Interviewer: The target is a DUF7878 domain-containing protein from Streptomyces, with this sequence: MRWNYMNFSVADLRGDTLADYLVNVEADFEIVEAGNEVYAEPAFPVAELARELSRWISVSEREPTDFCFASLSFEDPGAVRILRGAEGWLVGSALTPGELSSPQQWQELTEGIIEFIGHVRRDLEQVGIDTAFVLGDG

The starting minibinder is: MSEPPRGRIKITSVEVVDDGPDDPDRRVFRVEFGPDRSDSPSLTADDYEIEFPVTKDDVKATRLDADGEPLEPIDLTEDEVDIVYRLVKYALA

In silico complex, binder last:
């Protein structure tokens, strides 16, 4: 499973508060399993997602929970969701509820997510943004 | 064939407009929404002045004209109040 994006953009970024970064750091985002699109969204808040996924991984290593992306860019949560199932973790979107991934093992799932977070971190660094502030590495 | 997902919001700007001249527990924010990627029924591609008390129970929103002058109050849904409340908290962090 790949958590990927292209066209990373800060073109709409005007201020330097956490809110500004969470709503205006965007990219054309996709989640793909074996060539099949699980979810895709243009101009997606990838820094906000990376922040929330990083926090979720830290919490879930000790006490597994579902992930439901609560975003400033969507009225309802769950544009990205990760559900604990009997045979592994299912990745999907509340916006396309019939399109769930096959069960993922925790190690494979988190390796893909950590790679995505690393990608966002590198792009933030490339444009001179404080990654510890935005991604919550404190 | 599927319609675009409802509830996508594009916030372009949040700024503190006024601290409230006589009430330090009350803040006024200007929130800009657009471009046409926003499909909220109440928060369209316009500018809004949003008053935030200490709690979200008393949130008030007023649509602004192109000159930044008040046009009309609007009613926010509970989900919209929650988003705007979180947005403002992150803007103050």
């Amino acid at each position: 499973m790949r958590w990927n994006y292209m066209n990373f953009s800060v073109a709409d970024l005007r201020g330097d508060t956490l809110a500004d970064y969470l709503v205006n750091v965007e990219a054309d985002f996709e989640i793909v399993e074996a060539g099949n699109e699980v979810y895709a969204e243009p101009a997606f808040p990838v820094a906000e997602l990376a922040r929330e996924l990083s926090r979720w991984i830290s919490v879930s290593e000790r006490e597994p929970t579902d992930f439901c992306f609560a975003s400033l860019s969507f009225e309802d949560p769950g544009a990205v969701r990760i559900l604990r199932g009997a045979e592994g973790w299912l990745v999907g979107s509340a916006l396309t509820p019939g399109e769930l991934s096959s069960p993922q093992q925790w190690q494979e799932l988190t390796e893909g997510i950590i790679e995505f977070i690393g990608h966002v971190r590198r792009d933030l660094e490339q444009v001179g943004i404080d990654t510890a502030f935005v991604l919550g590495d404190g | 064939m599927s319609e675009p997902p409802r509830g996508r919001i594009k916030i372009t700007s949040v700024e503190v407009v006024d601290d409230g001249p006589d009430d330090p527990d009350r803040r006024v924010f200007r929130v800009e929404f657009g471009p046409d990627r926003s499909d909220s029924p109440s928060l369209t591609a316009d500018d809004y002045e949003i008053e935030f008390p200490v709690t979200k129970d008393d949130v008030k929103a007023t649509r602004l004209d192109a000159d930044g002058e008040p046009l009309e109050p609007i009613d926010l849904t509970e989900d919209e109040v929650d988003i705007v409340y979180r947005l403002v908290k992150y803007a103050l962090a």

Designer: Every structure and binding outcome here comes from computation rather than measurement.

Interviewer: The first candidate has G7→E, I11→S and R37→G. Binder G7 makes a backbone hydrogen bond with target E75, I11 rests against target V23, and R37 touches target A43 and forms salt bridges with D12 and E26. Would dropping this candidate mean missing a better binder?

Designer: No, drop it; predicted binding declines sharply, and no reliable pose remains. Lost hydrophobic contact, lost salt bridges or a new acid beside target E75 could each contribute.

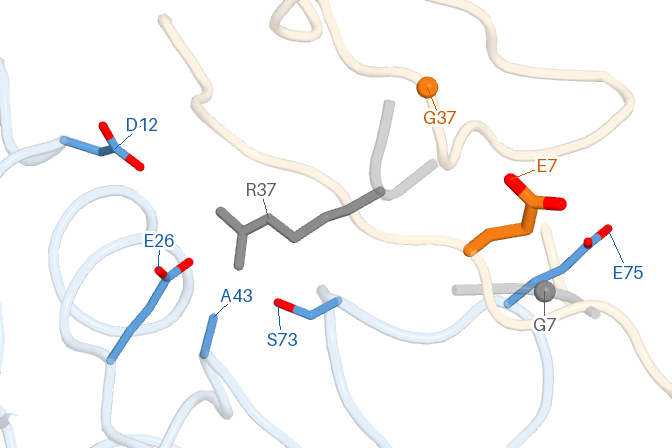
G7→E and R37→G, with old side chains gray, new ones orange, and target D12, E26, A43, S73 and E75 blue. The close-ups each come from a single predicted structure, whose polar contacts are dashed; the text counts only contacts that most of the models share.

Interviewer: Binder P5 lies against target L95, while S2 and V81 have no steady partners. Is the binder improved by S2→P, P5→S and V81→R?

Designer: It appears so in the predictions, and this becomes the working design. S5 keeps the L95 contact and hydrogen bonds to target E41, P2 grazes target P42, and R81 stays unengaged. Binder M1 and P4 also settle against target P42, with M1 reaching D28. A better-seated N-terminus probably helps, though no substitution can take sole credit.

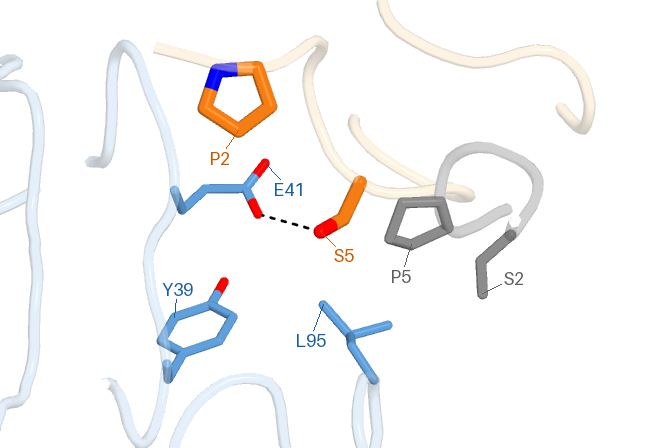
P5→S and S2→P, with target Y39, E41 and L95.

Interviewer: Binder M1 lies across target D28, A40, E41 and P42, and P4 also meets P42. Binder R86 bonds to the backbone of target A70 and touches L72. What do M1→A, P4→E and R86→Q do to binding?

Designer: They weaken predicted binding, so they are left out. A1 and E4 lose hold of the target, Q86 only brushes L72, and binder S5 loses its backbone bond to E41. Both the N-terminus and the helix seem to loosen.

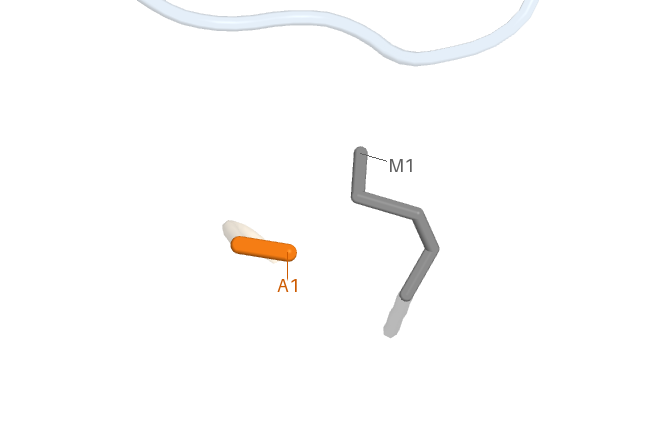
M1→A, with the old binder laid onto the new pose.

Interviewer: In the working design, G7 bonds to target E75, I11 touches target V23 and L72, and R37 has no steady contact. How do G7→A, I11→V and R37→I alter recognition of the target?

Designer: Modelled recognition worsens, and the working design stays. A7 keeps the backbone bond, V11 reaches only V23, and I37 finds no partner. Binder T12 gains a bond to target R14, but M1, S5 and I9 all lose contacts, suggesting a disturbed N-terminal loop.

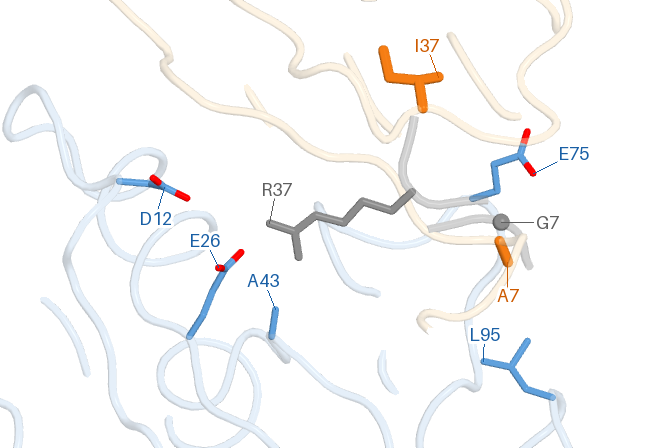
G7→A and R37→I, with target D12, E26, A43, E75 and L95.

Interviewer: Binder E3 just grazes target P42. Does E3→D give better affinity than the working design has?

Designer: No, predicted affinity is poorer, so E3 stays. D3 has no steady contact, and binder M1 and P4 come away from target P42, with M1 also leaving D28. Since the charge is unchanged, aspartate's shorter reach or different backbone preferences may unseat the segment.

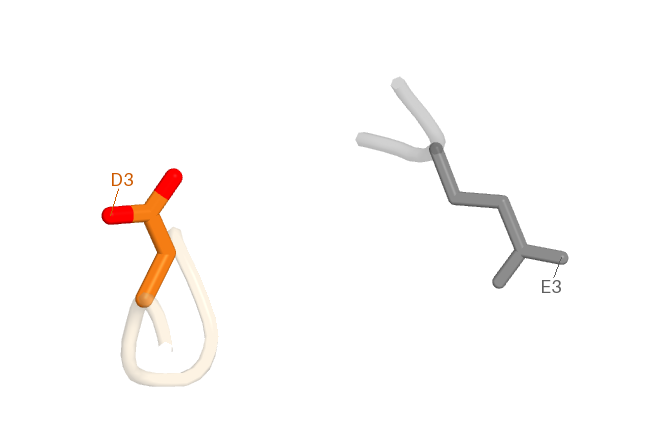
E3→D, with the old binder laid onto the new pose.

Interviewer: Next come E3→Q, again beside target P42, and E32→L and S42→Y, at positions without steady contacts. How does this candidate fare against the working design?

Designer: About equally in the predictions, and it is not carried forward. Q3 still grazes P42, while L32 and Y42 stay unengaged. Binder M1 loses target D28 and I11 loses target L72, at no evident net cost.

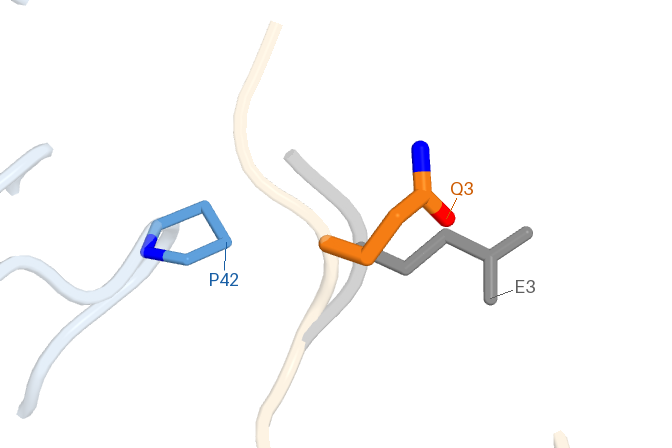
E3→Q, with target P42.

Interviewer: Binder D79, on the helix, sits near target D76. Would dropping D79→K mean missing a better binder?

Designer: Yes, keep it; it is predicted to bind better and joins the working design. K79 lies against D76 and forms a salt bridge with it. Turning repulsion between acids into attraction likely explains the gain, which comes even though binder I11 loses contact with target L72.

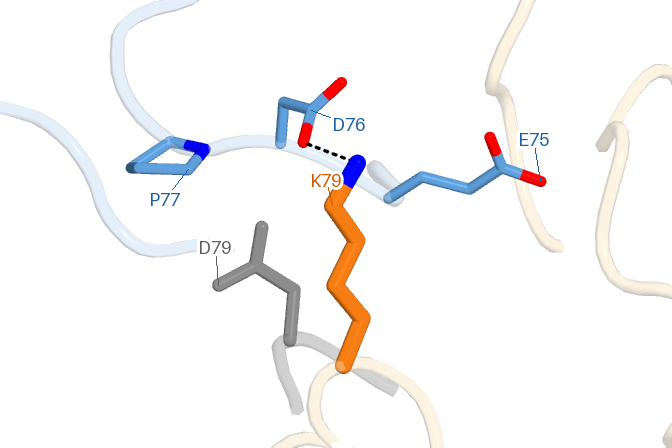
D79→K, with target E75, D76 and P77.

Interviewer: Binder R8 forms a salt bridge with target E41, rests on F74 and bonds to the backbones of P42, A43 and S73. Binder M1 touches target D28 and P42, and R86 engages target A70 and L72. Is the binder improved by M1→K, R8→Y and R86→L?

Designer: It appears not; predicted binding worsens greatly, and the candidate is discarded. It has no dependable pose to inspect. I suspect R8, since tyrosine cannot reproduce arginine's charge and spread of hydrogen bonds, but the other substitutions may share the blame.

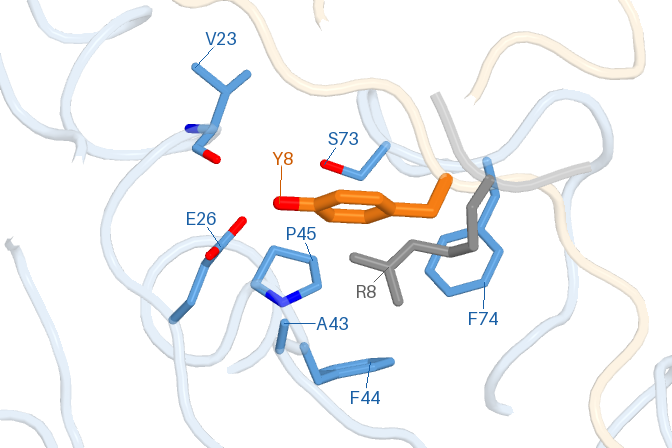
R8→Y laid onto the earlier design's pose, with target V23, E26, A43, F44, P45, S73 and F74.

Interviewer: Another candidate combines R8→G, in that same network, with E32→R and A91→G. Binder E32 currently forms a salt bridge with target R14, and A91 skims target T17 and A19. What does this do to binding?

Designer: It severely weakens predicted binding, so nothing carries forward. The binder cannot be placed with confidence. Glycine removes the whole R8 side chain and, at 91, may destabilise the helix. Replacing R8 is common to this candidate and the previous one, which is suggestive without isolating it.

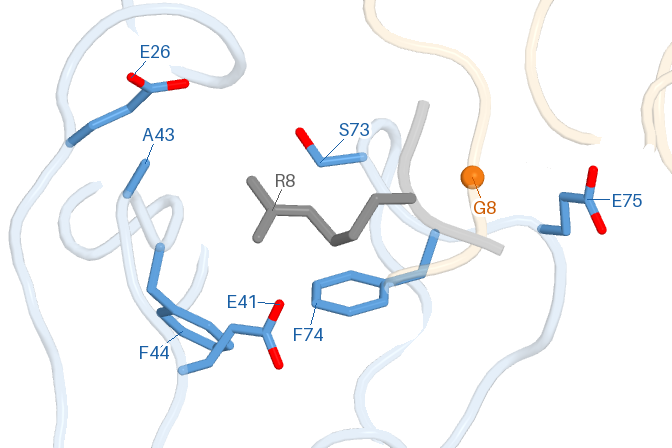
R8→G laid onto the earlier design's pose, with target E26, E41, A43, F44, S73, F74 and E75.

Interviewer: Binder G7 and I9 pair with the backbones of target E75 and S73, and I9 lies along S73 to E75. Binder R86 still meets target A70 and L72. How do G7→Y, I9→H and R86→Y alter recognition?

Designer: Modelled recognition becomes far worse, with no trustworthy pose, and the working design stands. Rings at 7 and 9 may obstruct the close approach that backbone pairing needs, though the loss of R86 could matter too.

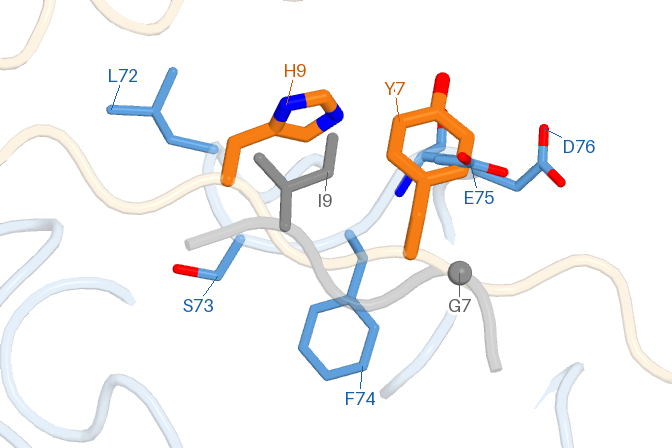
I9→H and G7→Y laid onto the earlier design's pose, with target L72 through D76.

Interviewer: Binder R6 has no steady contact, and E32 pairs with target R14. Do R6→P and E32→R give better affinity than the working design has?

Designer: Yes, predicted affinity is better, and both are kept. P6 brushes target L95, while R32 loses the salt bridge, so the contacts hardly explain the gain. Proline might stiffen the loop in a useful shape. E32→R also now looks an unlikely cause of the earlier collapse alongside R8→G.

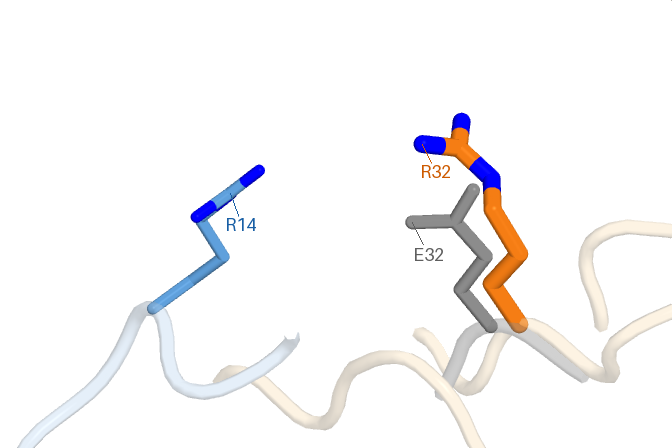
E32→R, with target R14.

Interviewer: Binder Y90 nestles among target L18, A19, L22 and L72, with a backbone bond to A19. Binder P41 grazes target E75, and Y85 has no steady partner. How does a candidate with P41→S, Y85→E and Y90→A fare?

Designer: It is predicted to fare about as well as the working design, which stays. S41 and E85 make no steady contacts, and A90 keeps L18, A19 and the backbone bond. Binder R37's salt bridges to target D12 and E26, which come and go between designs, disappear. The tyrosine ring seems dispensable.

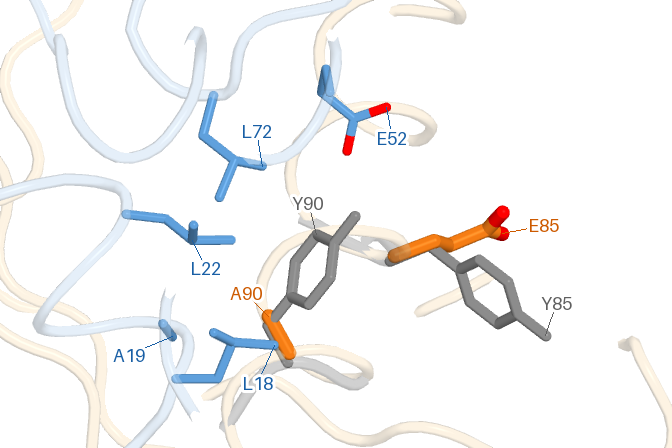
Y90→A and Y85→E, with target L18, A19, L22, E52 and L72.

Interviewer: Y90→A now comes with T12→E and I83→L. Binder T12's backbone bonds to target N24, and I83 touches target L72 and E75. Would dropping this set mean missing a better binder?

Designer: Yes; predicted binding improves, making this the working design. E12 only skims N24, L83 keeps L72, and A90 holds A19. New backbone bonds join binder I11 to target N24 and binder D39 to target E75, although those acids sit close and R37's salt bridges vanish. The binder may be settling into a better fit, but the credit cannot be divided.

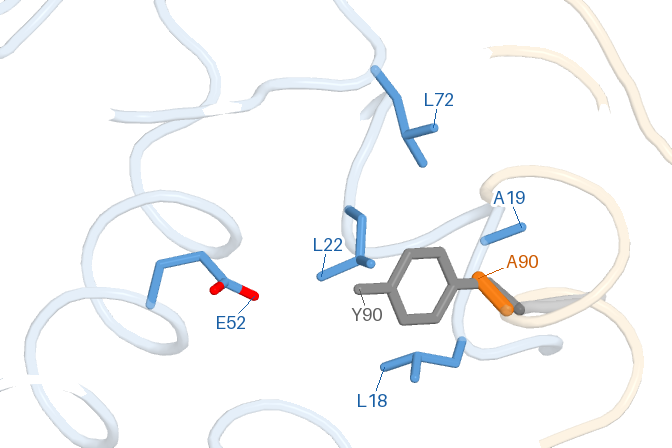
Y90→A, with target L18, A19, L22, E52 and L72.

Interviewer: Binder S38 brushes target E75, L83 rests on target L72, and A90 holds target A19. Is the binder improved by S38→N, L83→W and A90→Y?

Designer: It appears not; predicted binding is far worse, so none is kept. Y90 regains its hydrophobic contacts, and W83 touches L72 and bonds to its backbone. However, N38 has no partner, binder D39 loses its bond to E75, and R86 leaves L72. Tryptophan's bulk may shift the helix; added local contacts need not improve the whole fit.

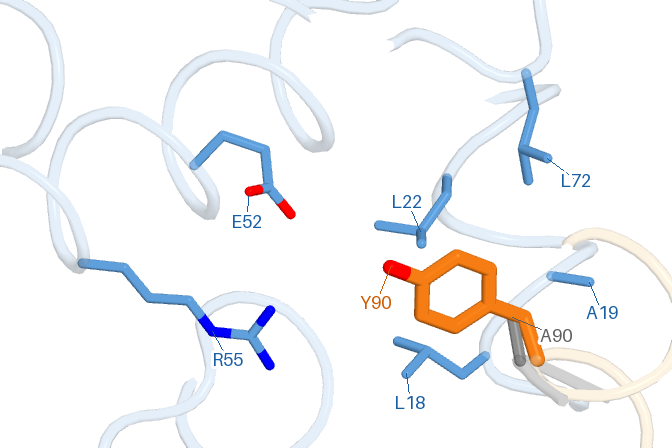
A90→Y, with target L18, A19, L22, E52, R55 and L72.

Interviewer: Binder I11 touches target V23 and L72, and its backbone bonds to N24. Binder V59 has no steady contact. What do I11→V and V59→I do to binding?

Designer: They strengthen predicted binding and enter the working design. V11 keeps only V23 and I59 remains unengaged, but binder V14 gains a backbone bond to target T17, which A91 now also rests against. The smaller valine may let this edge sit closer. I11→V appeared earlier in a losing candidate, so its companions or surroundings evidently matter.

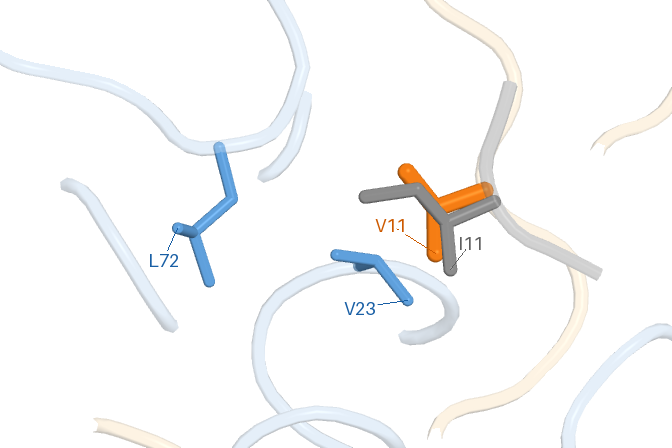
I11→V, with target V23 and L72.

Interviewer: Binder D18 has no steady partner, and S40 makes a backbone bond to target E75. How do D18→I and S40→T alter recognition?

Designer: Modelled recognition is essentially unchanged, and neither is adopted. I18 makes no steady contact and T40 merely grazes E75, suggesting the lost bond contributes little.

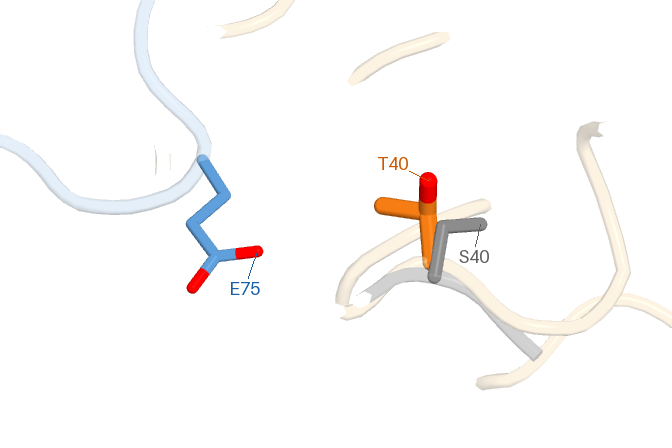
S40→T, with target E75.

Interviewer: S40→T comes again at that E75 contact, with F52→Y and I74→V at binder positions lacking steady partners. Does this give better affinity than the working design has?

Designer: No, predicted affinity is about equal, so the working design stays. T40 again skims E75, and Y52 and V74 remain unengaged. These conservative substitutions seem tolerated.

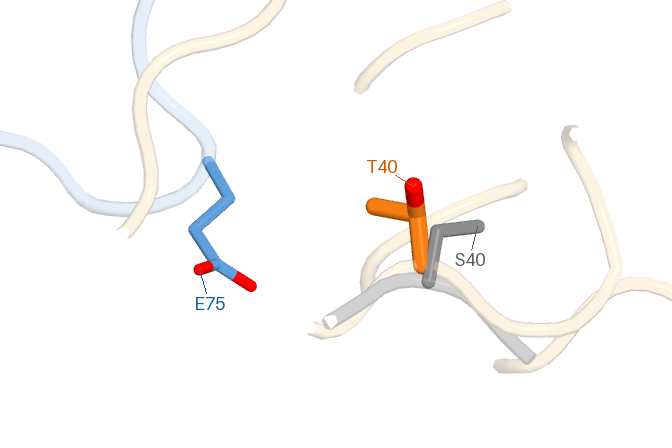
S40→T in this candidate, with target E75.

Interviewer: Which design is best overall?

Designer: The one carrying S2→P, P5→S, R6→P, I11→V, T12→E, E32→R, V59→I, D79→K, V81→R, I83→L and Y90→A. Its interface is confidently modelled, and it is predicted to bind far better than the start: MPEPSPGRIKVESVEVVDDGPDDPDRRVFRVRFGPDRSDSPSLTADDYEIEFPVTKDDIKATRLDADGEPLEPIDLTEKERDLVYRLVKAALA

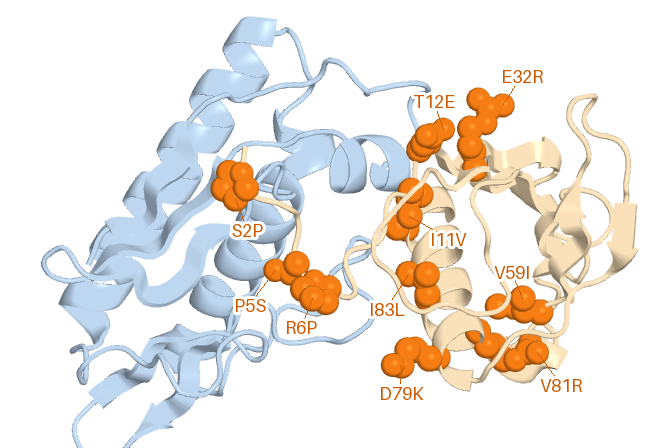
The final complex, with the target pale blue, the binder pale orange and side chains that differ from the start as orange spheres.

Interviewer: What does this target want from a binder?

Designer: The predictions favor a closely fitted N-terminal loop. Binder G7 and I9 pair with the backbones of target E75 and S73, while R8 engages target E41, F74 and nearby backbone. Methionine at 1 and proline at 4 cover target P42, serine at 5 bonds to target E41, and a modest hydrophobic residue at 11 meets target V23.

They also favor positive charges facing the target's acids: binder K10 by D12 and E26, and K79 by D76, the only gain traced to a lone substitution. On the helix, leucines at 83 and 87 suit target L72, and alanine suffices at 90 against target A19.

They disfavor aspartate at 3 or 79. With less certainty, because the substitutions came in groups, they argue against replacing R8, enlarging G7, trimming M1, putting polar residues at 9 or 11, or placing tryptophan at 83.